Residue replacements in a minibinder against a DinB superfamily protein

The target is a DinB superfamily protein from the Terrabacteria group, possibly a single domain of it. Its binding site is mostly helical, takes in a short loop, and mixes nonpolar with charged side chains.

Target sequence: MTKTMTVREAEARLRGWIRELPPLLADRSEEALKVRPEPGRWSQLEILGHLCDSALHNLMRFVRIRIEPQPLPLTPYAQDDWVSGQRYQAASYDHVLSLWLALNTRIADVWAGLPEGGGEWTFLRPDGTTITLELWAEDYVLHLEHHLRAMNID

Starting binder, 91 residues: SELSPEEAARENERLSRIYDELREEFESNNYDDLAAAAFFLLLEQYLDALARAIEDGNLRKARRLIRAIRRVMRLVEEERRSGRSSSRSKA

This is the structural model for those sequences.
């Protein structure tokens, strides 16, 4: 069992997905991407949209932790309301994928620019426990990969 | 119907040249539109993948990537025209 990614390892893994996800999705039809498998379940396009929402919220966290008091709160957001409020199900697939690329490229660059010791900076979870930036970056990549598997991407 | 290696190589060169021209125009007009910048990132990944597919002899993948690149290039052109008519390119 793999222990913990360093921030450098998380960055490399994220940049791998930035390079590989677009061509892996290039031959999927927009019609197929918009099928919801059951009422109340996200389509693949909505899953990609959720990954954009995750990237947006986490990009702000990774920037703010450098400049605001620590531990920086990890304020939760209403994920289903975000996906519907962004209207990903009605959006152009190319637009959503391009948004995902832009946000994750910024995250990767922010991670690459962290000073020595930045991986030890702390976030505050809603339950009152703390987590290091290094562990949260790992959680971010694992969450991304979890949803990619739900889109049948290995 | 199937793409030949020669056709794929010519199209890769043509699309790469069009990409360079669009990129230069975007930079010269100081586009600050996140959507346009995001489409260029997508095109970069598709063009890299096209080159790899050609090297691997995967001409079916190359054909799909060519179609995707052409589709996204039309979106970039639409964004440029929208930005110019709304004066966003003057910022």
């Amino acid at each position: 069992m793999t222990k913990t990614m360093t921030v450098r390892e998380a960055e490399a893994r994220l940049r791998g997905w930035i390079r590989e996800l677009p061509p892996l999705l290039a031959d999927r039809s927009e019609e197929a991407l918009k099928v919801r498998p059951e009422p109340g379940r996200w389509s693949q396009l909505e899953i990609l949209g959720h990954l954009c929402d995750s990237a947006l919220h986490n990009l702000m966290r990774f920037v703010r932790i450098r400049i605001e008091p620590q531990p920086l709160p990890l304020t939760p957001y209403a994920q289903d309301d975000w996906v519907s409020g962004q209207r990903y199900q009605a959006a152009s697939y190319d637009h959503v994928l391009s948004l995902w690329l832009a946000l994750n490229t910024r995250i990767a660059d922010v991670w690459a620019g962290l000073p020595e010791g930045g991986g030890e900076w702390t976030f505050l979870r809603p339950d009152g426990t703390t987590i290091t930036l290094e562990l949260w970056a790992e959680d971010y990549v694992l969450h991304l990969e979890h949803h990619l598997r739900a889109m049948n991407i290995d | 119907s199937e793409l030949s290696p020669e056709e794929a190589a010519r199209e890769n060169e043509r699309l790469s040249r069009i990409y360079d021209e669009l990129r230069e125009e975007f930079e010269s007009n100081n586009y600050d539109d996140l959507a346009a910048a995001a489409f260029f990132l997508l095109l970069e990944q598709y063009l890299d993948a096209l080159a790899r597919a050609i090297e691997d002899g995967n001409l079916r993948k190359a054909r799909r990537l060519i179609r995707a690149i052409r589709r996204v290039m039309r979106l970039v052109e639409e964004e440029r025209r929208s930005g110019r008519s709304s004066s966003r390119s003057k910022a």

Binder helix 2 initially lies against target residues including Pro22, Pro23, Ser98 and Leu101, while helix 3 reaches target Asp27 and Asp94. All structures and binding outcomes here are computed predictions, not measurements. Each mutant is made from the template, the best design so far, and compared with it.

(1) With R64N, the complex is predicted to be far more stable. Binder Arg64, on helix 3, forms a salt bridge with target Asp27. The shorter Asn64 hydrogen bonds to that aspartate, and binder Lys61 takes over the salt bridge, an arrangement that may suit the loop better. Binder Phe39 loses contact with target Asp94. This mutant becomes the template.

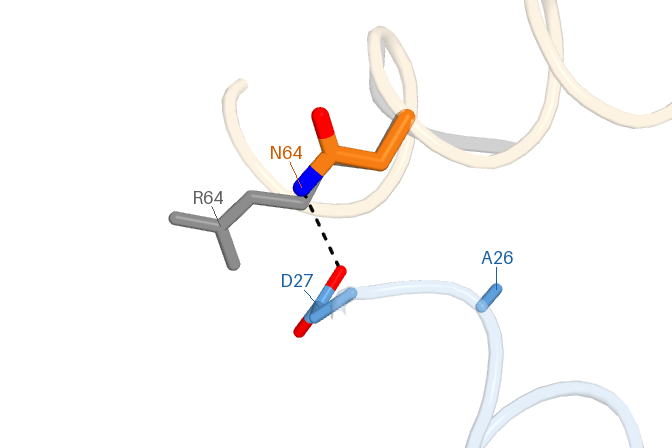
R64N beside target Ala26 and Asp27, with the old side chain gray, the new one orange and target residues blue. Throughout, dashed lines are the polar contacts of just the one model drawn; the discussion ignores those that don't recur across predictions.

(2) In the model, R71P appears to compromise binding severely. Binder Arg71 rests against target Asp94 and pairs with its charge, whereas the mutant cannot be placed reliably. Proline removes the charge and probably distorts helix 3. Arg71 stays.

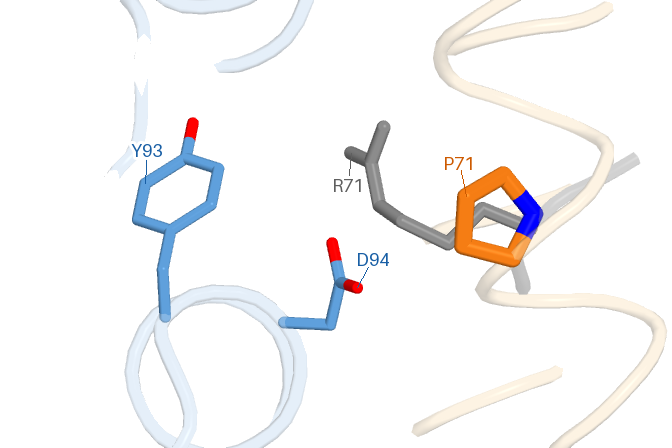
R71P, overlaid on the earlier design's pose, with target Tyr93 and Asp94.

(3) Against the target, the Y46F/L65Y form is predicted to perform far worse than the template. Binder Tyr46 and Leu65 cover target Pro22 and Pro23, respectively, and no dependable binding mode emerges once they are replaced. The lost hydroxyl at 46 or the added bulk at 65 could be responsible. Neither replacement is kept.

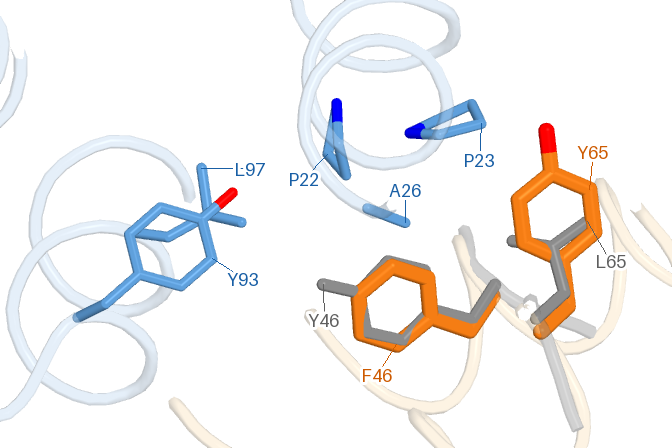
Y46F/L65Y with target Pro22, Pro23, Ala26, Tyr93 and Leu97.

(4) The prediction for L41F, in short: likely much worse binding. Binder Leu41, on helix 2, touches target Ala102. A rigid ring may not fit there, although the mutant's placement is too uncertain to show a clash. Leu41 stays.

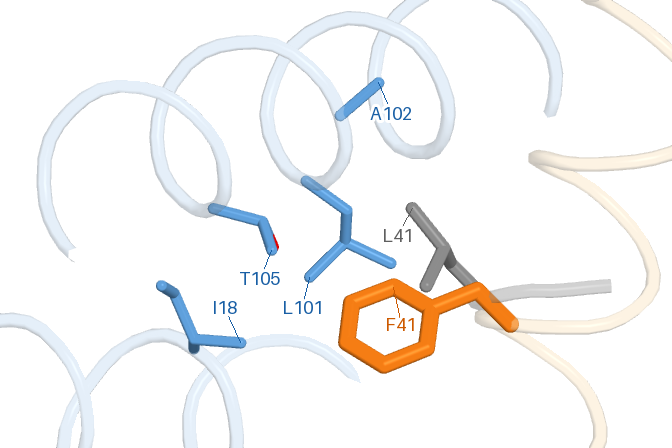
L41F with target Ile18, Leu101, Ala102 and Thr105.

(5) If the binder acquires Y46H, the complex is expected to be far less stable. Binder Tyr46 lies against target Pro22, a typically favorable pairing of aromatic ring and proline. The mutant has no well-defined bound position, but the smaller, more polar histidine plausibly covers this surface less well. Tyr46 is retained.

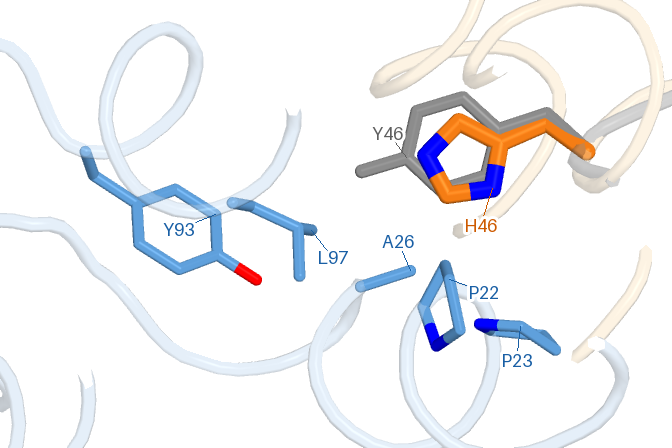
Y46H with target Pro22, Pro23, Ala26, Tyr93 and Leu97.

(6) As modelled, D48W appears to weaken binding greatly. Binder Asp48, on helix 2, only grazes target Arg19. Trp48 lies against target Arg19 and Glu20, and binder Arg52 is no longer near the like charge of that arginine. These seemingly helpful changes do not explain the result, though losing a negative charge near target Arg19 may matter. Asp48 stays.

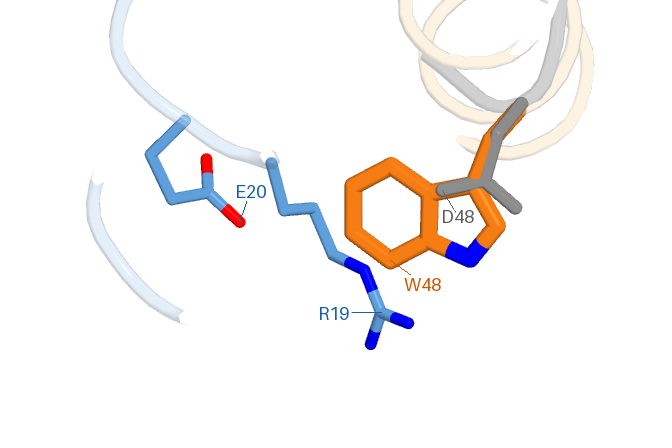
D48W with target Arg19 and Glu20.

(7) The V72R form is computed to perform far worse than the template. Binder Val72, on helix 3, contacts target Asp94. Arginine could in principle pair with that acid, yet no reliable complex results, perhaps because there is no room for a long side chain. The template is unchanged.

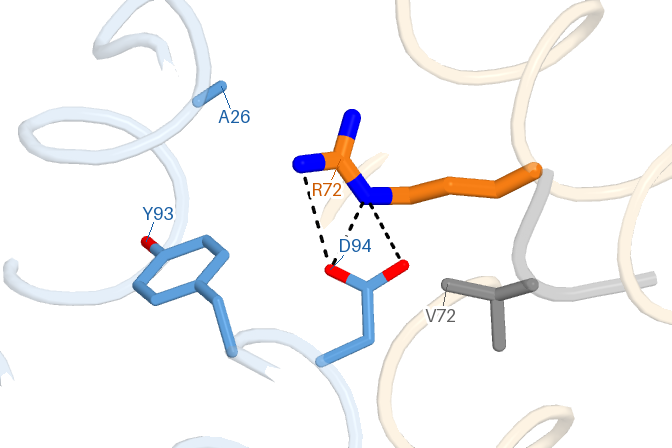
V72R with target Ala26, Tyr93 and Asp94.

(8) For D56A/A68R, the prediction is likely better binding. Binder position 56, on helix 2, has no persistent target contact before or after. Nor does Ala68 on helix 3, but Arg68 hydrogen bonds to the backbone of target Ala26 and Arg28 and lies against Ala26 and Tyr93. Binder Arg71 also gains a salt bridge to target Glu30. The contacts suggest a role for Arg68, but neither replacement is tested alone. Both enter the template.

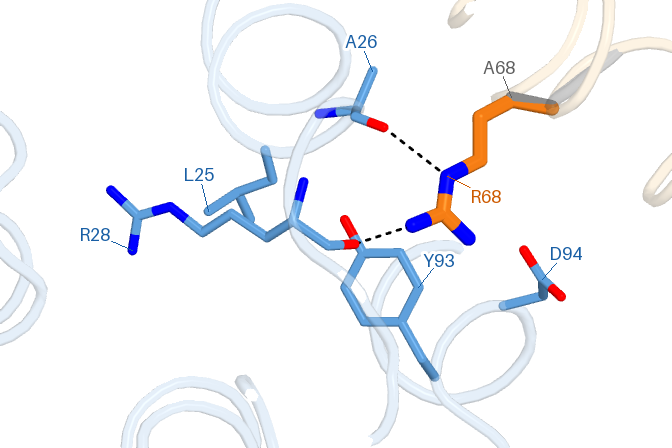
A68R with target Leu25, Ala26, Arg28, Tyr93 and Asp94.

(9) Assuming the binder acquires A49E/N64Q, the modelled complex is far less stable. Binder Ala49 sits against target Pro23, and binder Asn64 hydrogen bonds to target Asp27. The mutant's own contacts are uncertain. Glutamate may force a charge against the proline, or glutamine may overshoot the aspartate. Both are discarded.

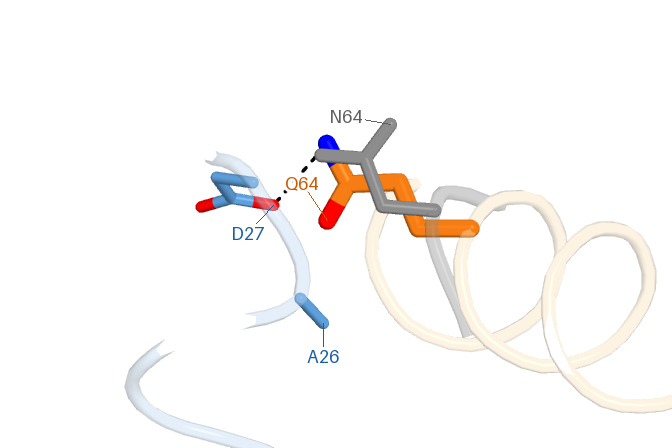
N64Q with target Ala26 and Asp27.

(10) By the calculation, F39R appears to compromise binding. Binder Phe39, on helix 2, contacts target His95 and Ser98, whereas Arg39 merely brushes Ser98. Binder Arg71 and Leu75 also stop packing against target Asp94, suggesting that this end of the interface loosens. Phe39 stays.

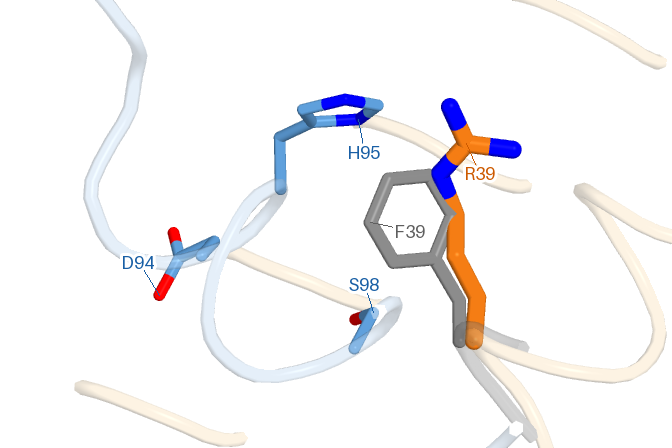
F39R with target Asp94, His95 and Ser98.

(11) Against the target, the F39L form is predicted to perform about on a par with the template. Binder Leu39 keeps target His95 but loses Ser98. In possible compensation, binder Leu42 reaches target Asp94 and Ser98, and binder Val72 also meets that aspartate. The replacement is not adopted.

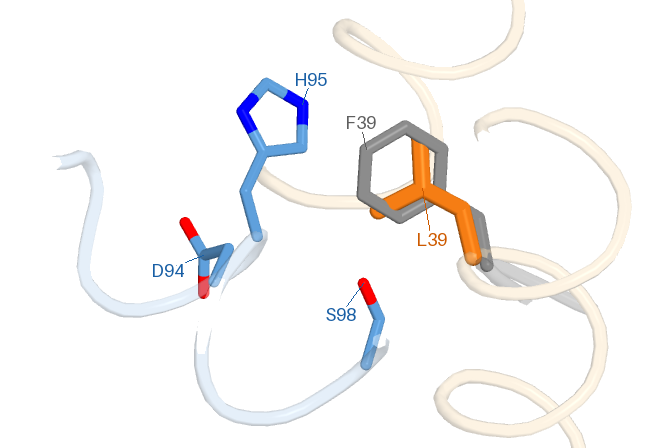
F39L with target Asp94, His95 and Ser98.

(12) The computed outcome for K61W, in brief: likely much worse binding. Binder Lys61, on helix 3, hydrogen bonds to the backbone of target Pro23 and forms a salt bridge with target Asp27. Trp61 only leans on Asp27, and binder Asp48 loses a salt bridge to target Arg19. These losses seem to outweigh new contacts from helix 2 to target Asp94 and Ser98. Lys61 stays.

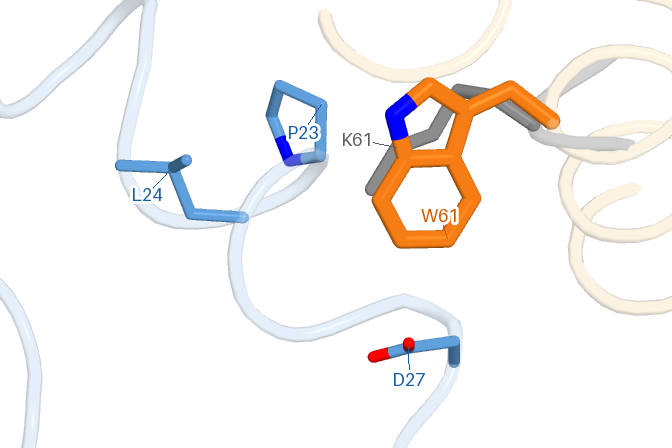
K61W with target Pro23, Leu24 and Asp27.

(13) With Q45V, the complex is expected to be more stable. Binder Gln45, on helix 2, touches target Ile18, Pro22 and Leu101. Val45 keeps Pro22 and Leu101 and trades Ile18 for Arg19. A compact hydrophobic side chain probably suits this largely nonpolar patch better than an amide. Although binder Arg71 loses its salt bridge to target Glu30, the mutant becomes the template.

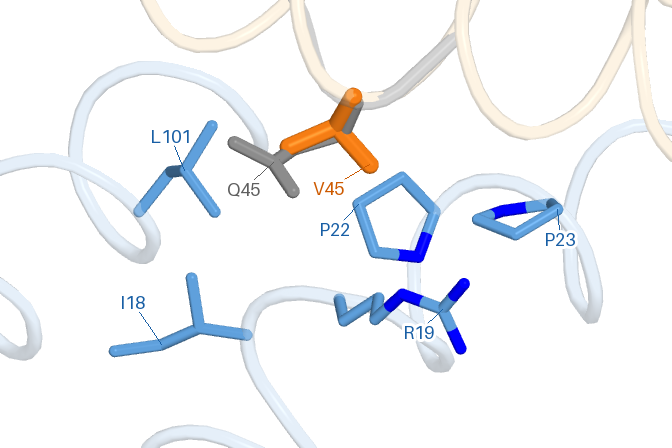
Q45V with target Ile18, Arg19, Pro22, Pro23 and Leu101.

(14) In the model, A38V/K61R appears to weaken binding. Binder Val38, on helix 2, keeps alanine's contact with target Ser98 and adds Ala102, while binder Arg68 gains a salt bridge to target Glu30. Binder Arg61 still pairs with target Asp27 but lacks lysine's hydrogen bond to the target Pro23 backbone. K61W shares that loss, so it may matter, but an effect of valine cannot be excluded. Neither replacement is kept.

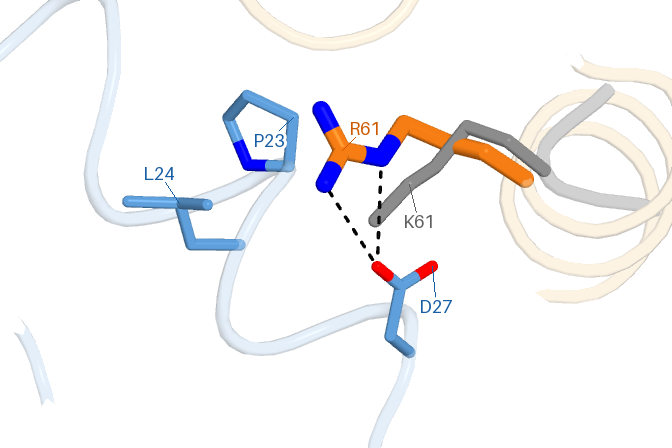
K61R with target Pro23, Leu24 and Asp27.

(15) The F39L form, now carrying Val45, is predicted to perform roughly as well as the template. Binder Leu39 again holds target His95 and gives up Ser98, while binder Leu42 picks up that serine and binder Val72 meets target Asp94. An aromatic ring seems dispensable here, but Phe39 remains.

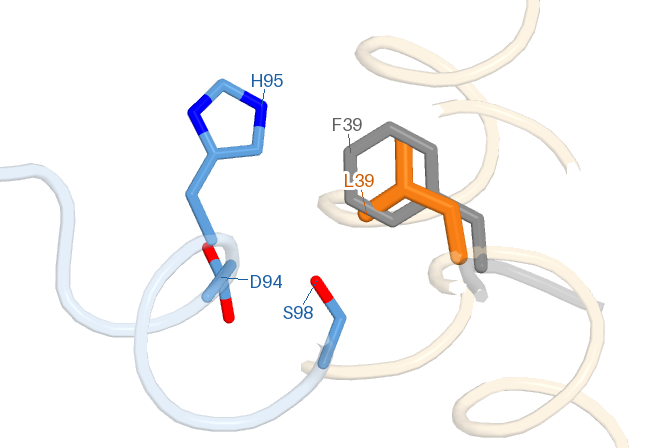
F39L beside target Asp94, His95 and Ser98.

(16) The prediction for L42H, in short: likely better binding. Binder Leu42, on helix 2, contacts target Pro22, Leu97 and Leu101. His42 keeps the leucines, exchanges Pro22 for target Asp94 and Ser98, and hydrogen bonds to the serine. Combining packing with a polar bond may explain the gain. Binder Arg68 and Arg71 also gain salt bridges to target Asp94 and Glu30, respectively. Binder Leu41 shifts from target Ala102 to Thr105, and binder Leu75 leaves target Asp94. His42 enters the template.

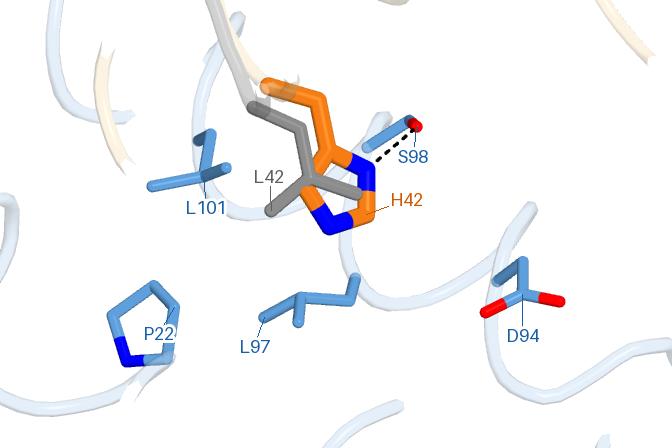
L42H with target Pro22, Asp94, Leu97, Ser98 and Leu101.

(17) If the binder acquires A49P/L75Y, the complex is predicted to be far less stable. Binder Ala49 and Leu75 touch target Pro23 and His95, respectively, and the mutant finds no trustworthy placement. Proline may kink helix 2, or tyrosine may crowd the interface. Neither is carried forward.

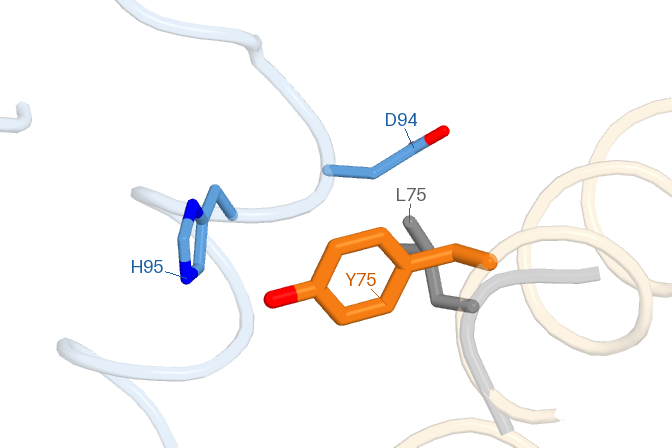
L75Y with target Asp94 and His95.

The best design overall is mutant 16, which carries L42H/Q45V/D56A/R64N/A68R and is predicted to bind far better than the starting binder, with a confidently modelled interface.

Final sequence: SELSPEEAARENERLSRIYDELREEFESNNYDDLAAAAFFLHLEVYLDALARAIEAGNLRKARNLIRRIRRVMRLVEEERRSGRSSSRSKA

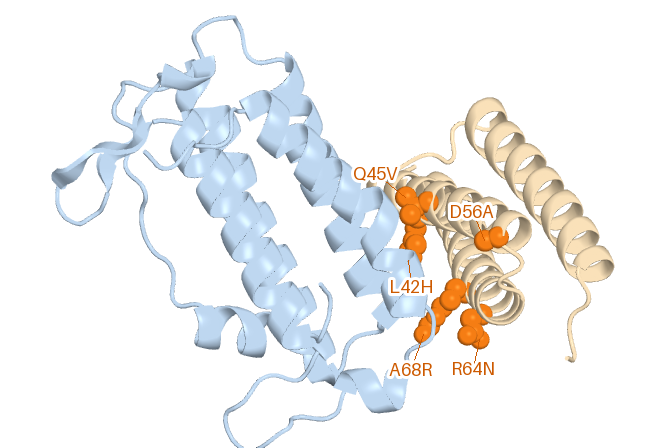
The final complex, with the target pale blue, the binder pale orange and side chains that differ from the start as orange spheres.

On binder helix 2, the predictions favor compact nonpolar Val45 and aromatic Tyr46 against target Pro22, small Ala49 against target Pro23, and Leu41 against target Leu101 and Thr105. Binder His42 both packs and hydrogen bonds at target Ser98, and position 39 accepts phenylalanine or leucine beside target His95. Binder Asp48 and Arg52 complement the charges of target Arg19 and Glu20.

On helix 3, they favor polar side chains of suitable reach. Binder Lys61 and Asn64 engage target Asp27, binder Arg68 bonds to the target backbone at Ala26 and Arg28, and binder Arg71 pairs with target Glu30 and Asp94.

The predictions disfavor larger aromatic replacements at binder positions 41, 48 and 61, arginine at 39 or 72, histidine at 46, and proline within the contacting helices. The evidence for preserving binder Ala38, Ala49, Leu65 and Leu75 is weaker, because each is replaced only in combination.